Designing an antibody against a DUF6462 family protein

The starting design is an antibody Fv that sits against a mostly helical surface of its target, a DUF6462 family protein from Butyrivibrio sp. AE3004.

Target: MREGSRARYKEQLKLAKEQGARLLRVKVAEDYFGLARTTLMKYANDCDAVIEVNNNMVWIDREVLENYLLSFRKATSF

Starting design: VH: EVQLVESGAEVKKPGSSVKVSCKASGGTDSNGPLTWVRQAPGQGLEWVGGFAPVLGAANYAQKFQGRVTITADESTSTAYMELTSLTSEDTAVYYCARRRRRGRKKGPPWGQGTLVTVSS VL: DIQLTQSPSSLSASVGDRVTITCQASQDISYYLNWYQQKPGKAPNLLIYDASSLPTGVPSRFRGSGSGTDFTFTISSLQPEDIATYYCQQTYTGIYTFGQGTRLEIK

Here is the predicted structure of the unmutated complex.
């Protein structure tokens, strides 16, 4: 992997955390959600948040995955 | 292709509870994510809730929060939906279904439906 | 929970007609909208996913379009076997919802 690819990754992760980018490359999504790749992919597939382009480019719809995970919050009773 | 087979029809009295089962068989995805949908006679489809095996957790439509519990038993590939404090408005066919998965496959499988009748 | 409103609630059309059904979401759901067909006494069957994609084996006369809050389902040339009730469903959140349904009859 080229050094320029690593620099782009770091910049994308920083932007995702600061700006809430909607579509994330898988590696960026791993760090954004704090999940290992296999776990991230299992969760994202559960809610159809995986976007595949040209059979080898994979993106995660961060907003859909985030909404999915938040839907499992326990009901709060007061 | 997995098949979903639900438990048999039930007749219940108001105020009681019902527990419908949904067993997955025939296929390699026997413990995949699952949802429950109901349909009262002559009415539309209503999403009740779902279960995510990878999270070990259930989520529910707001209308059913507090009255429904959805669980799964991985060892038997069976999911359950329990609805409490039944009224005549809960009379419906209850379906289990898989969540759609990525790929070129056909639509997700559905159970045959379980008629629950709540009569006074 | 996201609400979906379908229009019309019912319609009658002749074989060969173009049929259009709309679904409006209470908030922006991007393209995460499905369309189901349900015949009497049967479980629903998926016809359209992600607003416009057809599952394998679904006839090409069925089409979906739209994004955001406004979605359209179209049958380009109505066939006798298309008598059914049609439902939209959102999957944008983990709390799914269905539209109220549209009953389609043949004149």
């Amino acid at each position: 992997m080229r050094e320029g690819s690593r620099a782009r990754y770091k910049e994308q992760l920083k932007l995702a955390k600061e700006q809430g980018a909607r579509l994330l490359r898988v590696k960026v999504a791993e760090d954004y959600f704090g999940l290992a790749r296999t776990t991230l992919m299992k969760y994202a597939n559960d809610c159809d948040a995986v976007i595949e382009v040209n059979n080898n480019m994979v993106w995660i719809d961060r907003e859909v995955l985030e909404n999915y995970l938040l839907s499992f919050r326990k009901a709060t009773s007061f | 292709e997995v098949q979903l087979v639900e438990s048999g029809a039930e007749v219940k009295k108001p105020g009681s509870s019902v527990k419908v089962s949904c067993k997955a068989s025939g296929g390699t995805d026997s413990n995949g994510p699952l949802t429950w949908v109901r349909q009262a006679p002559g009415q539309g489809l209503e999403w009740v809730g779902g279960f995510a095996p990878v999270l070990g957790a259930a989520n529910y439509a707001q209308k059913f929060q507090g009255r429904v519990t959805i669980t799964a038993d991985e060892s038997t590939s069976t999911a359950y939906m329990e609805l409490t404090s039944l009224t005549s408005e809960d009379t419906a066919v209850y379906y289990c279904a898989r969540r759609r998965r990525r790929g070129r496959k056909k639509g997700p499988p559905w159970g045959q439906g379980t008629l629950v009748t709540v009569s006074s | 929970d996201i609400q979906l409103t379908q229009s019309p609630s019912s319609l009658s059309a002749s074989v060969g007609d173009r049929v259009t059904i709309t679904c409006q979401a209470s908030q922006d759901i991007s393209y995460y909208l499905n369309w189901y067909q349900q015949k009497p006494g049967k479980a629903p069957n998926l016809l359209i996913y992600d607003a416009s994609s057809l599952p394998t084996g679904v006839p090409s006369r069925f089409r979906g379009s739209g994004s955001g809050t406004d979605f359209t389902f179209t049958i380009s040339s109505l066939q006798p076997e298309d008598i059914a009730t049609y439902y939209c469903q959102q999957t944008y959140t983990g709390i799914y919802t269905f539209g109220q349904g549209t009953r389609l009859e043949i004149k």

Numbering is sequential along each chain. Antibody residues are marked heavy or light; all others belong to the target. The heavy CDR-H2 loop covers Tyr43, Leu69 and Phe72, while CDR-H3 arginines reach Asp46, Asp48 and Glu52. Light Tyr32 and light Tyr92 rest on Val64 and hydrogen-bond to Asp61 and Glu63, respectively.

All structures and outcomes here are computed predictions rather than measurements. Each design adds swaps to the template, meaning the best design so far.

1. Problem: In predicted binding, is heavy A58L/light Y31T an improvement or a regression from the template? Solution: A large regression. In the template, heavy Ala58 only grazes Phe72, as light Tyr31 does Ile51. After the swaps, the antibody cannot be placed reliably, a setback such faint contacts do not explain.

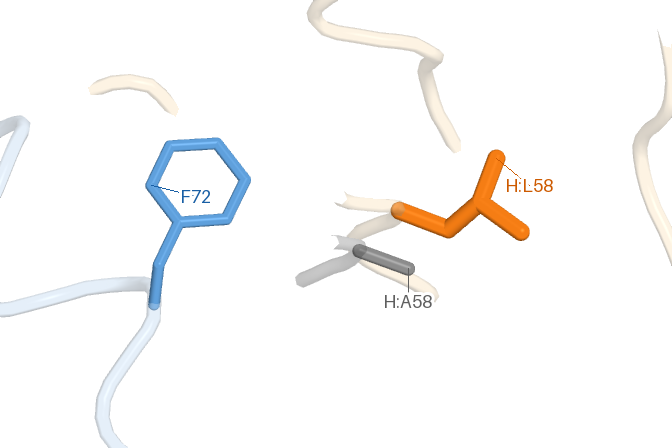
Heavy A58L beside Phe72, with the old side chain gray, the new one orange and target residues blue. Throughout, dashed lines are the polar contacts of just the one model drawn; the description keeps to bonds found in a majority of the models.

2. Problem: Which is predicted to bind more tightly, heavy A58L/light Y92V or the template? Solution: The template, by far. Light Tyr92 hydrogen-bonds to Glu63 and lies against it and Val64. Valine lacks both the hydroxyl and the reach, and no dependable pose emerges. Heavy A58L appears in both designs so far, however, so it may share the blame.

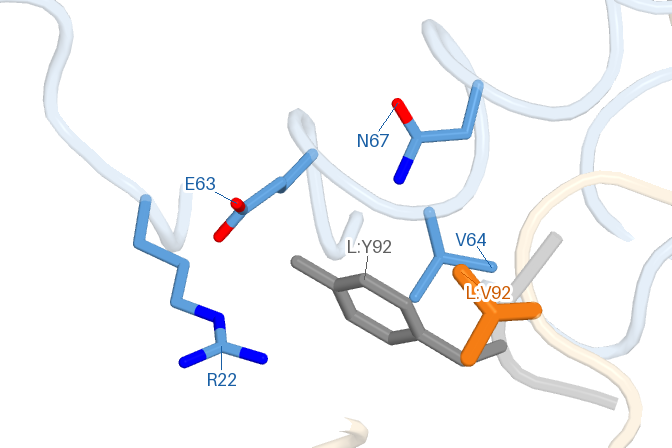
Light Y92V, overlaid on the template's pose, with Arg22, Glu63, Val64 and Asn67.

3. Problem: What does heavy L55P/light I95R do to predicted affinity? Solution: It reduces it. Heavy Leu55 nestles against Tyr43, Leu69 and Phe72, and light Ile95 meets Ser71. The new design's placement is uncertain. Proline may cover the hydrophobic patch poorly or bend the loop, while arginine adds a long, charged side chain.

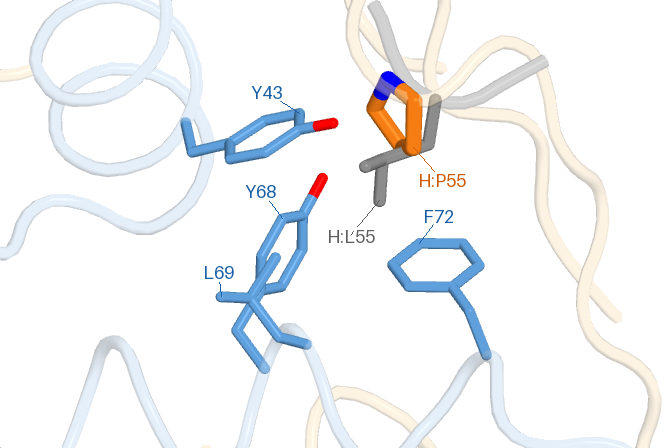
Heavy L55P among Tyr43, Tyr68, Leu69 and Phe72.

4. Problem: With heavy R102W/light I95Q, does the antibody become less sticky toward the target? Solution: No, it is predicted to be about equally sticky, and the template stays. Heavy Arg102 offers a salt bridge to Glu52 and a hydrogen bond to the Val50 backbone. Tryptophan instead lies against Asn45, Val50 and Ile51, which may compensate. Light Gln95 only skims Ser71, where isoleucine packs.

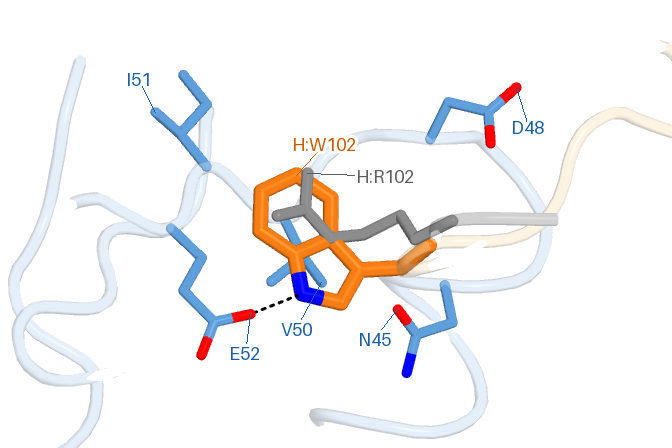
Heavy R102W with Asn45, Asp48, Val50, Ile51 and Glu52.

5. Problem: Would heavy V54S/R100F be a stronger or a weaker candidate for binding? Solution: Stronger, by prediction, and it becomes the template. Heavy Ser54 keeps valine's contacts with Lys42 and Tyr43 and adds a hydrogen bond to Asp46. Heavy Phe100 gives up the salt bridge to Asp48, but heavy Arg99 takes it over. Heavy Arg102 shifts its packing from Val50 to Asp48, and light Asp50 no longer sits near Asp48's like charge. Better polar pairing may explain the gain, though neither swap is tested alone.

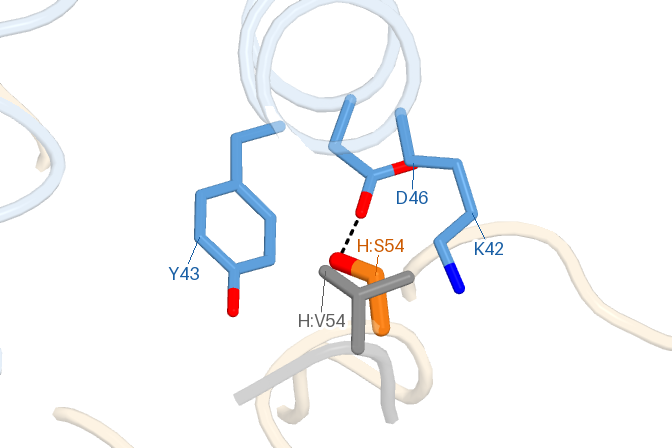
Heavy V54S with Lys42, Tyr43 and Asp46.

6. Problem: How does predicted affinity change with heavy L55Y/R99Y? Solution: It falls sharply, leaving no trustworthy pose. Heavy Arg99 pairs with Asp48 and hydrogen-bonds to the backbone of Asp46 and Cys47, a network that neutral tyrosine is unlikely to reproduce. The tyrosine replacing heavy Leu55 may also crowd Tyr43 and Phe72.

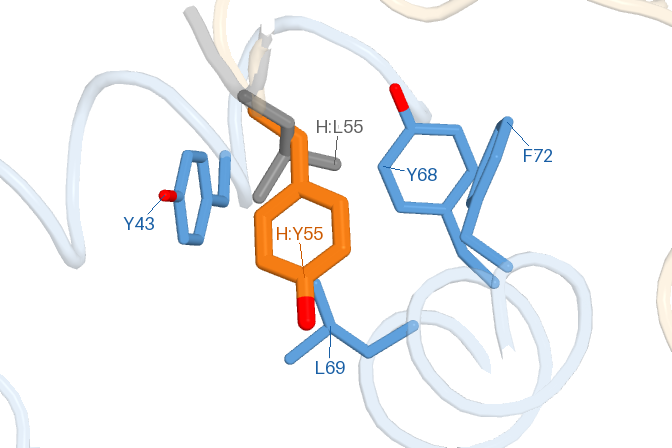
Heavy L55Y among Tyr43, Tyr68, Leu69 and Phe72.

7. Problem: In modelled binding, is heavy R102Y/light Y92Q an improvement or a regression? Solution: A steep regression. In the template, heavy Arg102 bonds to the backbone of Asp48 and Val50, while light Tyr92 covers Glu63 and Val64. The new design has no settled position. Both replacements can hydrogen-bond, so the original shapes, or arginine's charge, may matter.

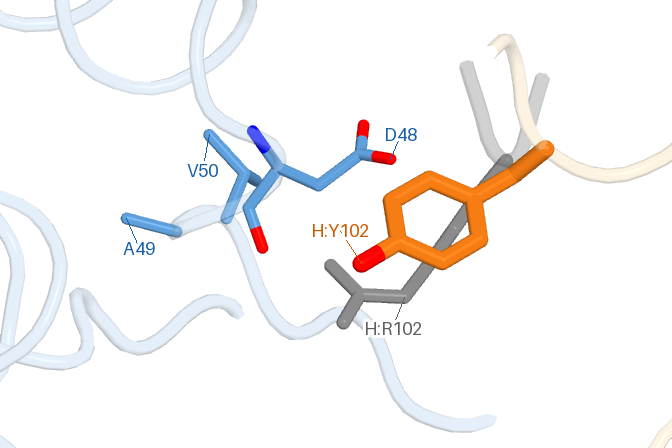
Heavy R102Y, overlaid on the template's pose, with Asp48, Ala49 and Val50.

8. Problem: Between heavy N59W/light I95S and the template, which is expected to bind more tightly? Solution: The template, by a wide margin. Heavy Asn59 hydrogen-bonds to Ser71 and leans on Phe72, and light Ile95 also meets Ser71. With both replaced, the docking is unreliable. Tryptophan may be too bulky there, or serine too short.

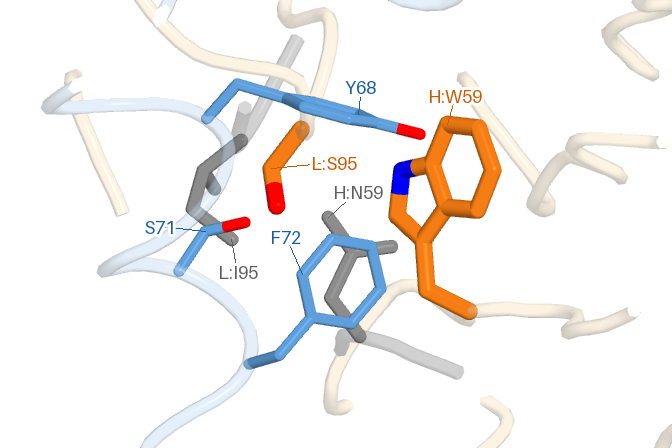
Heavy N59W/light I95S with Tyr68, Ser71 and Phe72.

9. Problem: What does heavy A52L/S54L do to computed affinity? Solution: It greatly reduces it, and no clear binding pose remains. Heavy Ala52 fits against Phe72, where leucine may lack room. The leucine replacing heavy Ser54 has no hydroxyl to offer Asp46. Either change could upset the fit of CDR-H2.

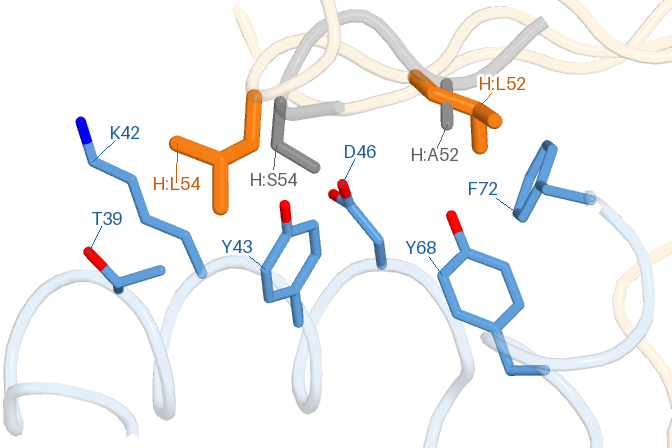
Heavy A52L/S54L with Thr39, Lys42, Tyr43, Asp46, Tyr68 and Phe72.

10. Problem: With heavy A52V/light Y96N, does the antibody become less sticky? Solution: Yes, it is predicted to be far less sticky. Its new contacts cannot be read with confidence. Light Tyr96 only brushes Cys47 and Tyr68 in the template, though it could support the antibody's own loops. A second setback on enlarging heavy Ala52 suggests tight space beside Phe72.

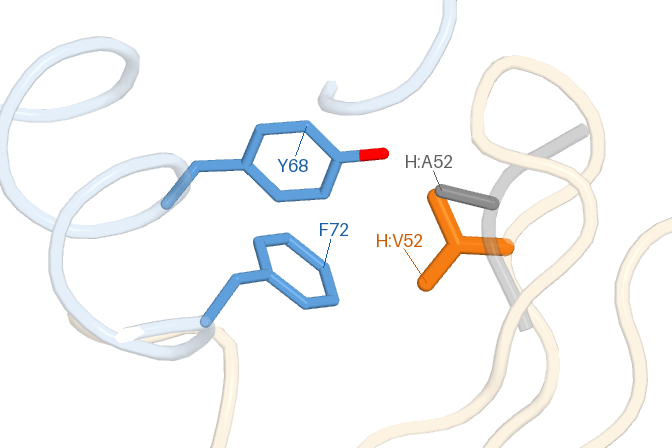
Heavy A52V beside Tyr68 and Phe72.

11. Problem: Would light S30W/G94H be a stronger or a weaker candidate? Solution: Weaker, the prediction suggests. Light Trp30 rests on Arg22 in place of serine's hydrogen bond. Light His94 presses against Cys47 and Tyr68, where glycine makes little contact. Meanwhile heavy Pro33 leaves Asp46, and heavy Arg99 moves its salt bridge from Asp48 to Asp46. The added bulk may unsettle neighboring contacts.

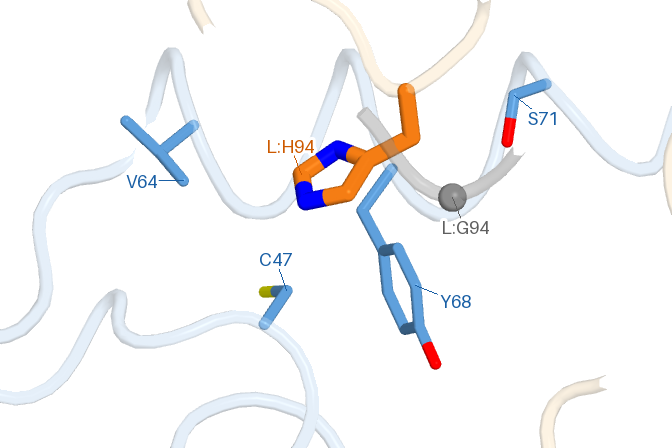
Light G94H with Cys47, Val64, Tyr68 and Ser71.

12. Problem: What change in predicted affinity follows heavy R102Y/light Y96R? Solution: It falls. Neither new side chain touches the target consistently, so heavy Arg102's bonds to the Asp48 and Val50 backbone go unreplaced. Light Tyr32 also loses its packing with Asp61, and light Tyr92 its hold on Val64 and Asn67, suggesting a wider loosening.

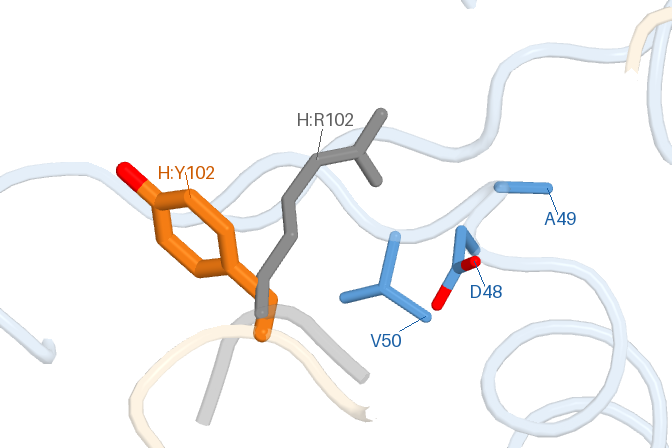
Heavy R102Y with Asp48, Ala49 and Val50.

13. Problem: For predicted binding, is heavy S54Q/L55K an improvement or a regression? Solution: A severe regression, with no convincing pose. Glutamine may be too long to copy heavy Ser54's bond to Asp46. Lysine brings a charge to where heavy Leu55 meets Tyr43, Leu69 and Phe72, and burying an unpaired charge is usually costly.

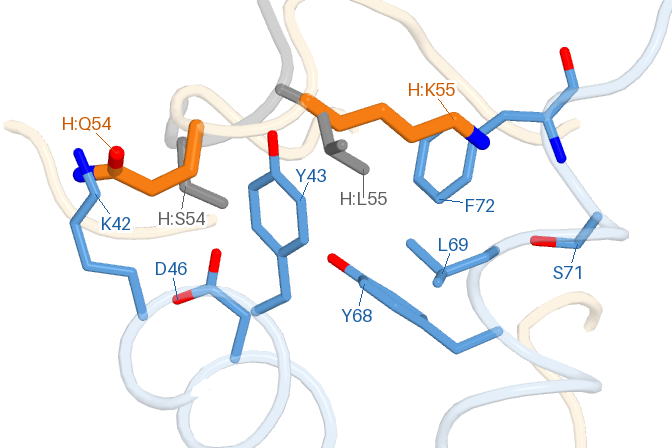
Heavy S54Q/L55K, overlaid on the template's pose, with Tyr43, Asp46, Leu69, Phe72 and nearby target residues.

14. Problem: Which is modelled to bind more tightly, heavy L55I/G103K or the template? Solution: The new design, which becomes the template. Heavy Ile55 keeps Tyr43 and Phe72 and trades Leu69 for Tyr68. Heavy Lys103 just reaches Asn45 and Glu52, where glycine has no lasting contact. The gain comes although heavy Ala57 leaves Phe72 and heavy Arg99 loses its Asp48 salt bridge. Isoleucine's branching may suit the aromatic patch, or lysine the acidic surroundings.

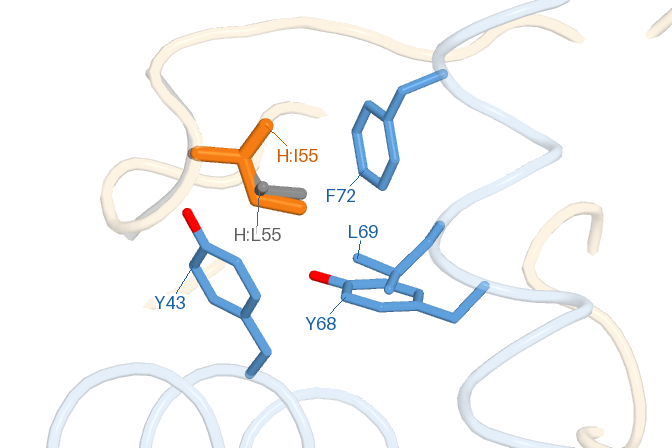
Heavy L55I among Tyr43, Tyr68, Leu69 and Phe72.

15. Problem: What does light G94R/I95L do to expected affinity? Solution: It reduces it greatly. Unlike glycine, light Arg94 bonds to the Cys47 backbone and lies against Tyr68, while light Leu95 retains the Ser71 contact. Heavy Arg99 gains a salt bridge to Asp46, but heavy Arg101 loses its own, and light Tyr92 leaves Val64. As in design 11, enlarging light Gly94 may disturb more than it adds.

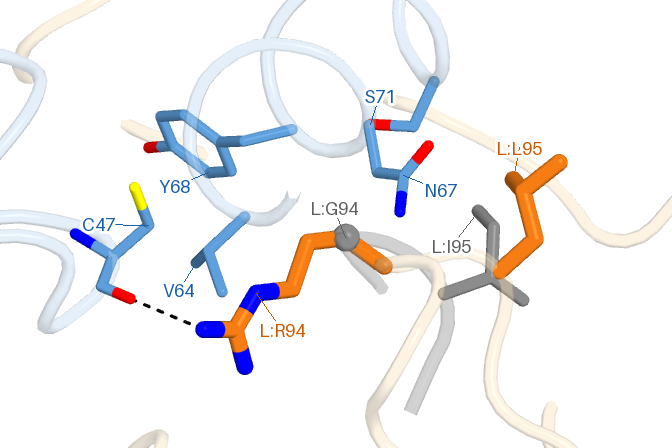
Light G94R/I95L with Cys47, Val64, Asn67, Tyr68 and Ser71.

16. Problem: With heavy R104E/light Y31F, does the antibody become less sticky? Solution: No, it is predicted to be stickier, and it becomes the template. Heavy position 104 has no stable target contact before or after, and light Phe31 grazes Ile51 just as tyrosine does. These contacts do not explain the gain. The effect may be indirect, since heavy Arg101 now settles against Asp46 and heavy Lys103 against Asn45.

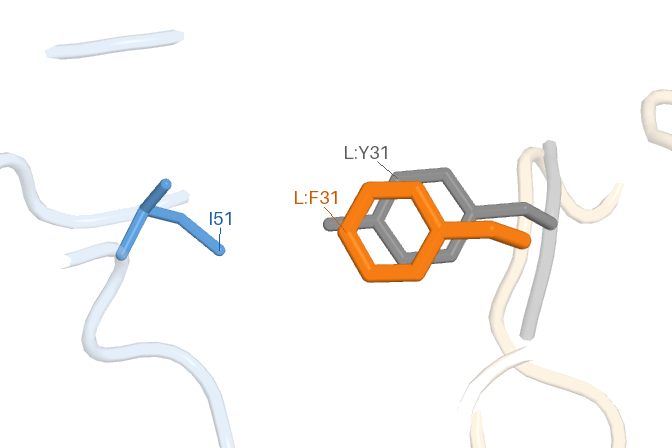
Light Y31F beside Ile51.

Design 16 is the best overall, carrying heavy V54S/L55I/R100F/G103K/R104E and light Y31F. It is predicted to bind far better than the starting design, and its interface is modelled with confidence.

Final design: VH: EVQLVESGAEVKKPGSSVKVSCKASGGTDSNGPLTWVRQAPGQGLEWVGGFAPSIGAANYAQKFQGRVTITADESTSTAYMELTSLTSEDTAVYYCARRFRRKEKKGPPWGQGTLVTVSS VL: DIQLTQSPSSLSASVGDRVTITCQASQDISFYLNWYQQKPGKAPNLLIYDASSLPTGVPSRFRGSGSGTDFTFTISSLQPEDIATYYCQQTYTGIYTFGQGTRLEIK

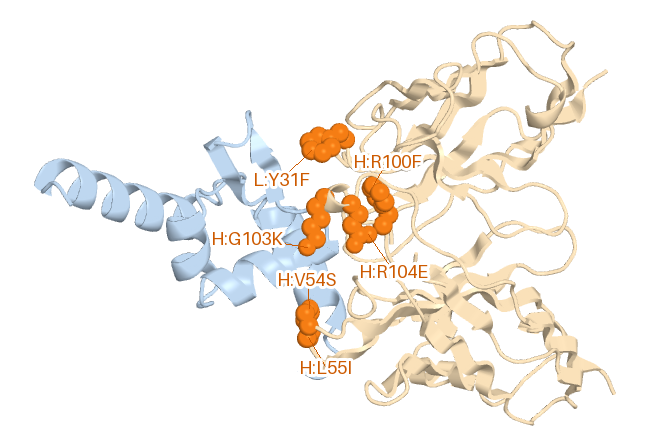
The final complex, with the target pale blue, the antibody pale orange and side chains that differ from the start as orange spheres.

Against the target's aromatic patch of Tyr43, Tyr68 and Phe72, the predictions favor a compact CDR-H2: alanine at heavy 52 and a branched hydrophobic side chain at heavy 55. Small polar residues suit its rim, with heavy Ser54 bonding to Asp46 and heavy Asn59 to Ser71.

Along the acidic stretch from Asp46 to Val50, they favor arginines at heavy 99, 101 and 102 for backbone hydrogen bonds and charge pairing, although a design with tryptophan at heavy 102 holds level. Heavy 100 and 104 need not be positive. Light Tyr32 and light Tyr92 supply rings for Val64 and hydroxyls for Asp61 and Glu63.

The predictions disfavor extra bulk at heavy 52, 54, 58 and 59 or light 94, as well as proline, tyrosine or lysine at heavy 55, tyrosine at heavy 99 or 102, and loss of the ring at light 92. Because every swap is tested with a partner, each of these preferences remains an inference.